Designing a nanobody against an IraD/Gp25-like protein

The target is a bacterial IraD/Gp25-like domain-containing protein: MTTPEHGFGRGWAFPPAPDQDRRLGLRSGPALVRQSILLVLDTEPGERVMRPEFGCPLRRHLMEPNNPTTRAAIARDVDAALRTWEPRIDVGDVDVVPTDDPATVLLTISYTHLRTQTPDGLQVPLTLPGG

The starting binder is a nanobody: EVQLVESGGGLVQAGGSLRLSCAASGFTPNPSADGWYRQAPGKQRVVVASIFSSGSTFYPDSVKGRFTISRDNAKNTVYLQMNSLKPEDTAVYYCAKIVFLGFDSETHWGQGTQVTVSS

Here is the predicted structure of the unmutated complex.
């Protein structure tokens, strides 16, 4: 029997590595920023010995019910983490919405690249086992 | 298939106003951002306005206070109101929709509409 621990059940579903052209960054700087955003979201504070503050404090929500209060708290934590740890963007919308699966929510992040002033965004599914 | 169609461009005297429209069709209801870009002769295409689903907007300093982006979700149409136009605003204006597709995004472009500001 396994009790979920922080770090094991972070709940994000991240993609496999991109193709070779995108791995090399030849297509755009936006892909590198996207990878950094995903790293922030995938890291619980305390996981990095040399940077214990780094990351997004998601663990405290994973066993909470999937309700509007929890979803709003997750959105605020994501927003705060990205504003702290990804300085190349201006964070726009951070929305956490329910899906057809009651244990799964969808995180949508909108942001502006500060260098080019162009908009961008991504979506990350998140599993809430307590929900 | 997805399509973006700009309209409202034309010739206007300095100090004048134009309102551009961008009608979107064929898009699935994925999260997205909308933007207006322009490209002057011999220059790179640059953003002049963007709007997120919340209604939050972003403008570069060169147009801030003069340009306003807005969206009518019922009509699937994005607008750019351009006031106090200057000759340096002369360009082909493109609308764009940046569709969020999980861990990536795709930018879809309209064909462009010419805006010419005479002095």
């Amino acid at each position: 029997m396994t009790t979920p621990e922080h770090g094991f059940g972070r709940g994000w579903a991240f993609p496999p590595a991109p193709d070779q052209d995108r791995r090399l960054g030849l297509r755009s700087g936006p892909a590198l920023v996207r990878q950094s955003i995903l790293l922030v979201l995938d890291t619980e504070p305390g996981e990095r010995v040399m940077r214990p503050e780094f990351g997004c404090p998601l663990r405290r929500h994973l066993m909470e019910p999937n309700n509007p209060t929890t979803r709003a708290a997750i959105a605020r934590d994501v927003d705060a983490a990205l504003r702290t740890w990804e300085p190349r963007i201006d964070v726009g919308d951070v929305d956490v919405v329910p899906t057809d699966d009651p244990a799964t929510v969808l995180l949508t992040i909108s942001y502006t690249h500060l260098r080019t002033q162009t908009p961008d965004g991504l979506q990350v599914p998140l599993t809430l086992p307590g929900g | 298939e997805v399509q973006l169609v700009e309209s409202g461009g034309g010739l206007v005297q300095a100090g004048g106003s134009l309102r551009l429209s961008c009608a979107a069709s064929g898009f699935t209801p994925n999260p997205s951002a909308d933007g207006w870009y322009r490209q002057a002769p011999g220059k790179q295409r640059v953003v002049v306005a963007s709007i997120f689903s919340s209604g939050s907007t972003f403008y570069p300093d060169s147009v801030k206070g003069r340009f306003t982006i807005s969206r009518d979700n019922a009509k699937n149409t994005v607008y750019l109101q351009m006031n106090s136009l200057k000759p340096e605003d002369t360009a082909v204006y493109y609308c764009a929709k940046i569709v969020f597709l999980g861990f990536d995004s795709e930018t879809h472009w309209g064909q462009g509409t010419q805006v010419t500001v005479s002095s």

The site lies mostly on the target's strands, including Thr108 to Thr112 and Gln117 to Pro125, with helix and loop residues alongside. At the start, the binder's Phe100, in its CDR3 loop, rests against target Thr108, Ser110, Asp120 and Gly121. Numbering runs sequentially along each chain, not by an antibody scheme.

All structures, and all verdicts on whether a mutation helps binding, are computed rather than measured. Each candidate is compared with the parent sequence, meaning the best design so far.

1. Problem: In the binder's CDR2, neither Phe52 nor Ser53 keeps a steady hold on the target. What comes of mutating phenylalanine 52 to histidine and serine 53 to glycine? Solution: The pair is predicted to strengthen binding, and both enter the parent sequence. The pose shifts, with His52 hydrogen-bonding to target Ser110 and Thr112 and lying against Ser110 and Tyr111. The Gly53 backbone bonds to target Asp93. This candidate alone cannot say which mutation matters more.

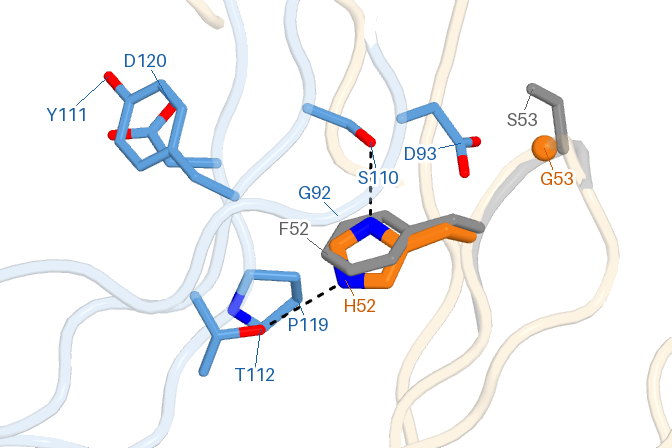
Phenylalanine 52 to histidine and serine 53 to glycine, with old side chains gray, new ones orange, and target residues, including Asp93, Ser110 and Thr112, blue. Here and below, any dashes link polar atoms that lie close in one sampled model; the text follows the consensus of the predictions, so the two can differ.

2. Problem: Ile98 in CDR3 leans on target Pro119. How does isoleucine 98 to methionine fare? Solution: It ranks far lower and is dropped. No reliable pose emerges, so any explanation is tentative, but a compact, branched side chain may fit here better than a long, flexible one.

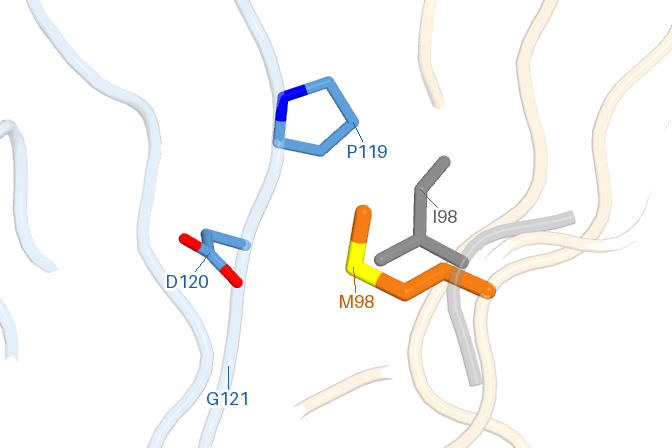
Isoleucine 98 to methionine, with target Pro119, Asp120 and Gly121.

3. Problem: The binder's His52 meets target Ser110, Tyr111 and Thr112. What does histidine 52 to alanine do? Solution: The predicted loss is large, so histidine stays. The candidate cannot be placed on the target with confidence. Alanine's methyl group is probably too small to cover the strand as a ring does.

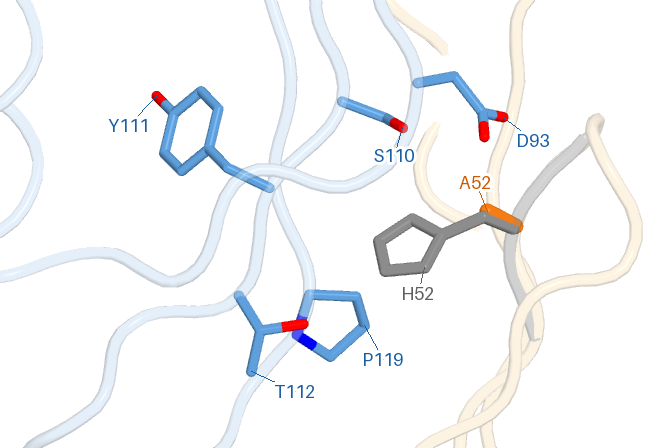
Histidine 52 to alanine, overlaid on the parent's pose, with target Ser110, Tyr111 and Thr112.

4. Problem: Phe58 in CDR2 sits against target Thr112 and Gln117. What follows from phenylalanine 58 to asparagine? Solution: Predicted affinity is higher, and the mutation is carried forward. Asn58 still touches Thr112 and now hydrogen-bonds to it, suggesting that a small amide suits this polar patch better than a greasy ring.

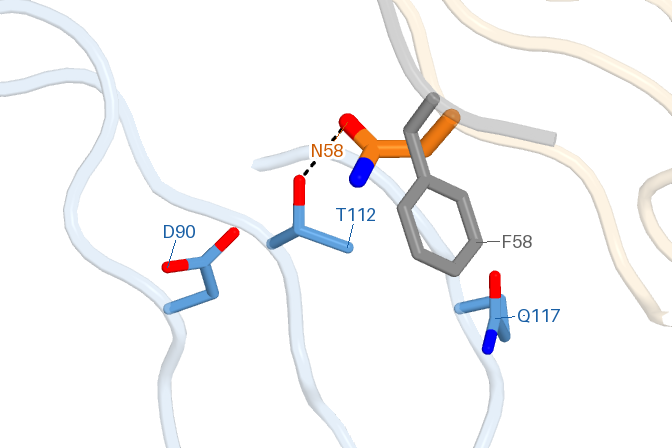
Phenylalanine 58 to asparagine, with target Asp90, Thr112 and Gln117.

5. Problem: Ser50 in CDR2 touches target Pro119. What is the effect of serine 50 to methionine? Solution: It is predicted to weaken binding greatly, and serine remains. Met50 finds no lasting partner, binder Pro31 loses target Thr108 and Gln123, and binder Tyr37 moves from target Thr118 to Pro119. New contacts form elsewhere, but the longer side chain seems to disturb the overall fit.

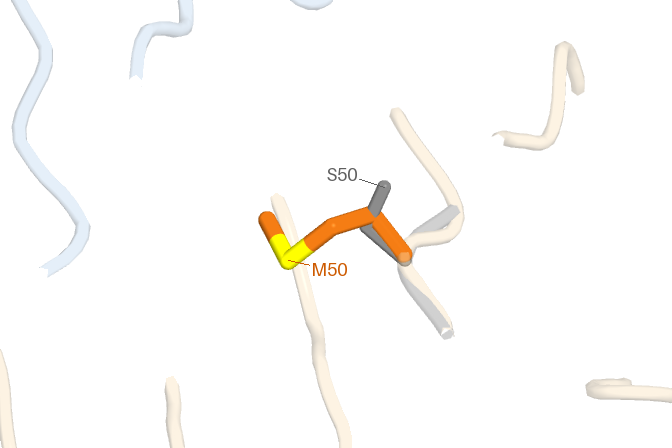
Serine 50 to methionine, with the parent overlaid on the candidate's pose.

6. Problem: Ser105 in CDR3 hydrogen-bonds to target Asp120. Where does serine 105 to aspartate rank? Solution: It ranks far lower and is discarded. Asp105 forms a salt bridge with target Arg34 but also sits close to the negative Asp120, and binder Tyr37 and Val47 lose target Thr118. Repulsion between the acids likely outweighs the new attraction.

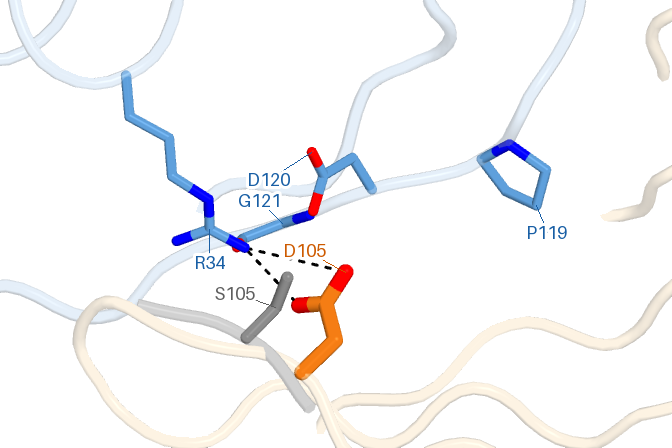
Serine 105 to aspartate, with target Arg34 and Asp120.

7. Problem: The binder's Phe100 spans target Thr108, Ser110, Asp120, Gly121 and Leu122. What happens with phenylalanine 100 to valine? Solution: Predicted affinity is lower, so phenylalanine is kept. Val100 touches target Gly121, Leu122 and Gln123 but gives up the rest, and binder Pro31 also loses its contacts. Valine appears too short to reach across both strands.

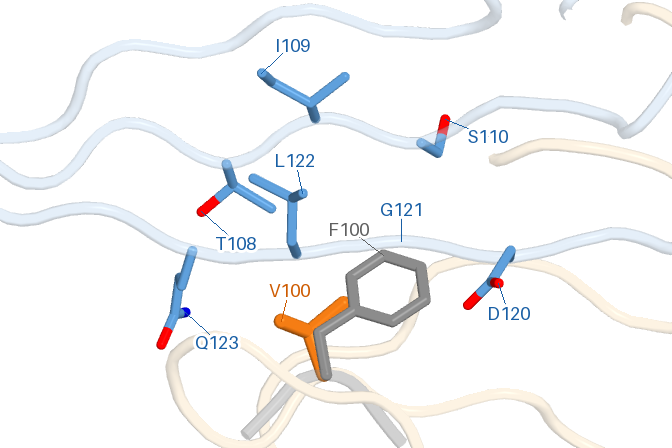
Phenylalanine 100 to valine, with target Thr108, Ser110 and Asp120 to Gln123.

8. Problem: Asp104 in CDR3 makes a salt bridge with target Arg34. How does aspartate 104 to threonine compare? Solution: It ranks about level, and the parent sequence stands. Thr104 only grazes target Arg34 and Gly121. The salt bridge may add little, as often happens when water competes for the charges.

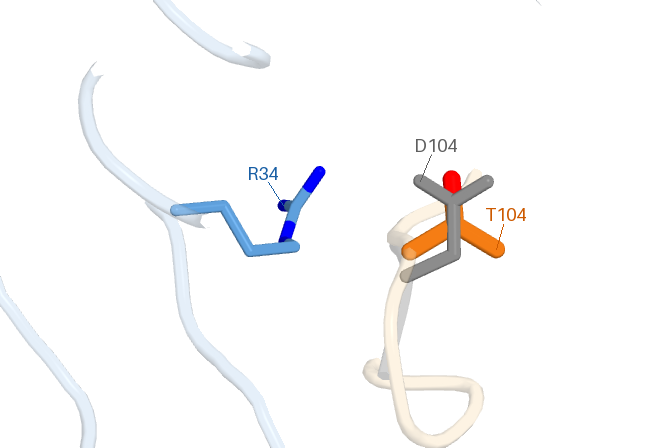
Aspartate 104 to threonine, with target Arg34.

9. Problem: The binder's Phe100 bridges the target strands carrying Thr108 and Leu122. What does phenylalanine 100 to histidine bring? Solution: It brings a large predicted loss and is rejected. There is no trustworthy pose to inspect, but together with the valine result, this suggests a need for a ring that is both large and nonpolar.

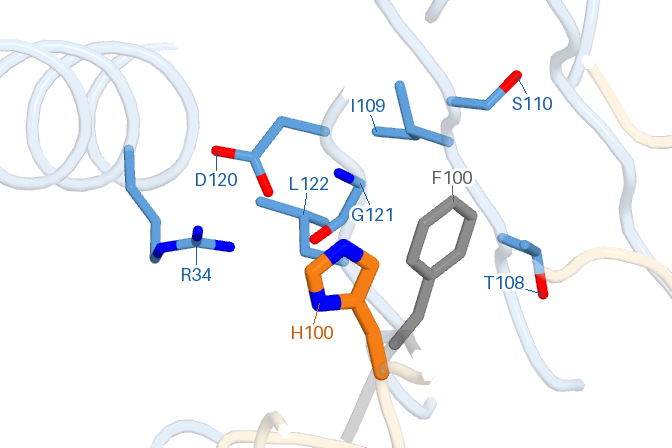
Phenylalanine 100 to histidine, overlaid on the parent's pose, with target Thr108, Ser110 and Asp120 to Leu122.

10. Problem: Pro31 in CDR1 contacts target Thr108 and Gln123, while binder Ser50 contacts target Pro119. What about proline 31 to glutamine together with serine 50 to glycine? Solution: Predicted binding is essentially unchanged, and neither is adopted. Gln31 keeps Thr108, and Gly50 just brushes Pro119. Both mutations may be tolerated, though opposing effects could also cancel.

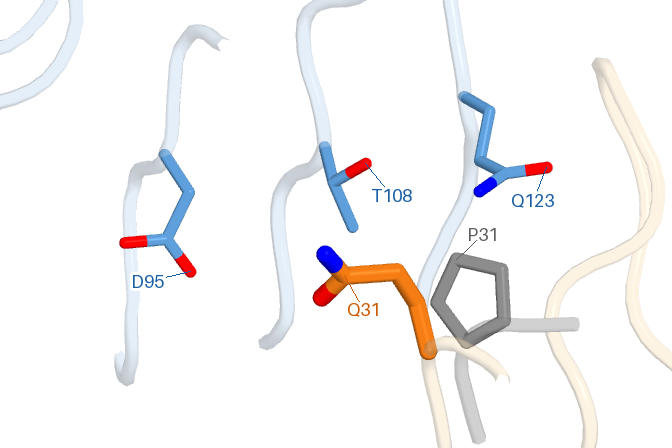
Proline 31 to glutamine, with target Asp95, Thr108 and Gln123.

11. Problem: Gly102 in CDR3 shares a backbone hydrogen bond with target Gln123. How does glycine 102 to asparagine fare? Solution: It yields a predicted gain and joins the parent sequence. Asn102 settles against target Pro125, while its neighbors Leu101 and Phe103 now pair with the Gln123 backbone. Binder Asn58 loses target Thr112, but the improved pairing along the strand plausibly more than compensates.

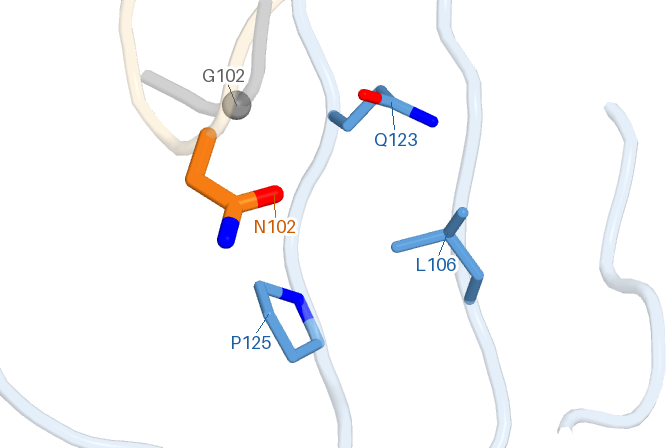
Glycine 102 to asparagine, with target Leu106, Gln123 and Pro125.

12. Problem: Phe103 in CDR3 nestles among target Phe14, Pro15, Leu38, Val124 and Pro125. What comes of phenylalanine 103 to tryptophan? Solution: The ranking hardly moves, and phenylalanine stays. Trp103 keeps the backbone pairing and most of the packing, adding a hydrogen bond to the backbone of target Ala13 but losing Val124. This hydrophobic patch seems to accept either ring.

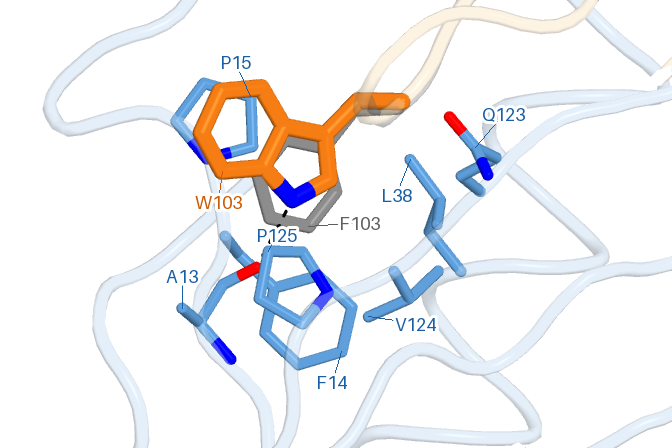
Phenylalanine 103 to tryptophan, with target Ala13, Phe14, Pro15, Leu38 and Pro125.

13. Problem: Tyr59 in CDR2 makes only glancing contact with target Gln117. What does tyrosine 59 to glutamate do? Solution: Predicted affinity is about the same, and the parent sequence is retained. Glu59 has no stable partner, and although binder Phe103 loses target Pro15, position 59 looks peripheral.

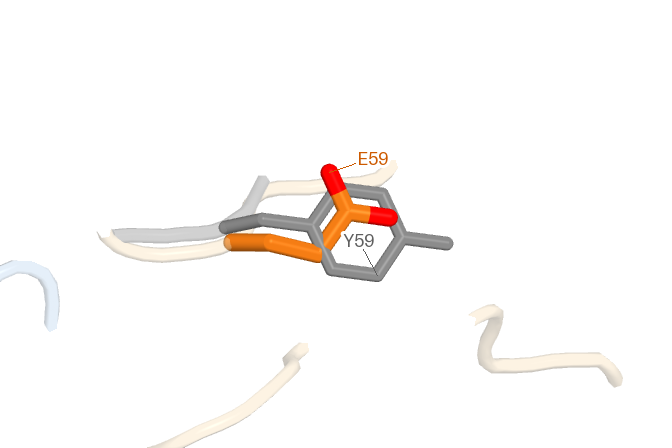
Tyrosine 59 to glutamate on the binder.

14. Problem: The binder's His52 hydrogen-bonds to target Ser110 and Thr112 and also touches Tyr111 and Pro119. What follows from histidine 52 to phenylalanine, the starting residue? Solution: The two rank about equally, so histidine remains. Phe52 covers target Gly92, Ser110, Tyr111 and Pro119 without those hydrogen bonds. Given the alanine result, the ring probably matters more than its polarity. This also hints that Gly53 contributed to the first candidate's gain, though it is never tested alone.

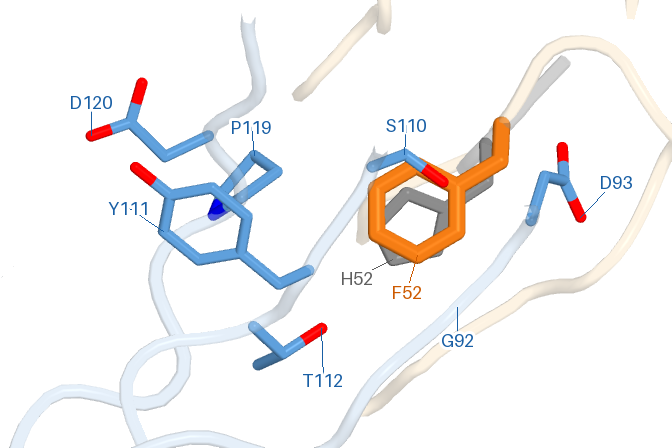
Histidine 52 to phenylalanine, with target Gly92, Ser110, Tyr111, Thr112 and Pro119.

15. Problem: The binder's Asn102 rests on target Pro125. Where does asparagine 102 to isoleucine rank? Solution: It ranks alongside the parent sequence, which keeps asparagine. Ile102 holds Pro125 and also reaches target Phe14. Since polar and nonpolar residues do equally well, the advantage over glycine may come from having a side chain that shapes the loop and meets Pro125.

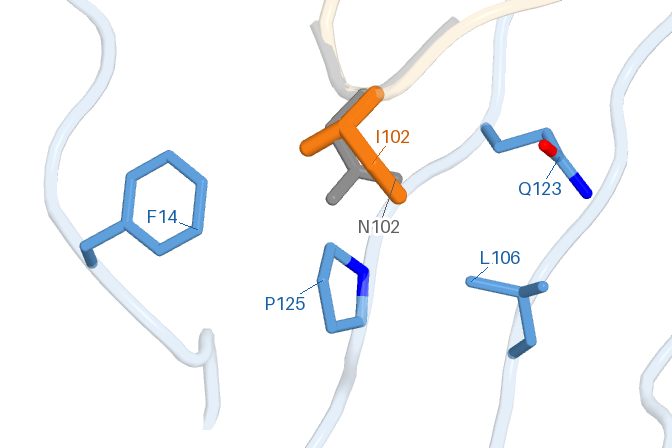
Asparagine 102 to isoleucine, with target Phe14, Gln123 and Pro125.

The best design is candidate 11, which ranks far higher than the start and has a confidently predicted interface. It combines phenylalanine 52 to histidine, serine 53 to glycine, phenylalanine 58 to asparagine and glycine 102 to asparagine.

Its sequence is: EVQLVESGGGLVQAGGSLRLSCAASGFTPNPSADGWYRQAPGKQRVVVASIHGSGSTNYPDSVKGRFTISRDNAKNTVYLQMNSLKPEDTAVYYCAKIVFLNFDSETHWGQGTQVTVSS

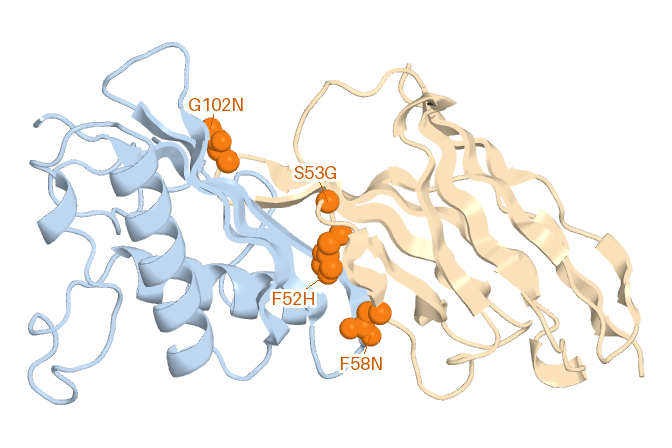
The final complex, with the target pale blue, the binder pale orange and side chains that differ from the start as orange spheres.

The predictions favor a binder whose CDR3 pairs with the backbone of target Gln123 and sets aromatic rings on either side. Binder position 100 prefers phenylalanine across the strands, while 103 takes phenylalanine or tryptophan against the hydrophobic patch around target Leu38. Between them, 102 does better with asparagine or isoleucine than with glycine. Binder Ile98 on target Pro119 and a neutral Ser105 beside target Asp120 support the loop.

In CDR2, the predictions favor a ring at 52 and a small residue at 50, with Gly53 and Ser54 hydrogen-bonding to target Asp93. Asparagine is preferred to phenylalanine at 58, although its contact does not persist in the final model. Binder positions 59 and 104 appear more forgiving. The changes to avoid are removing the ring at 52, putting a smaller or more polar residue at 100, placing methionine at 50 or 98, and bringing a negative charge next to target Asp120.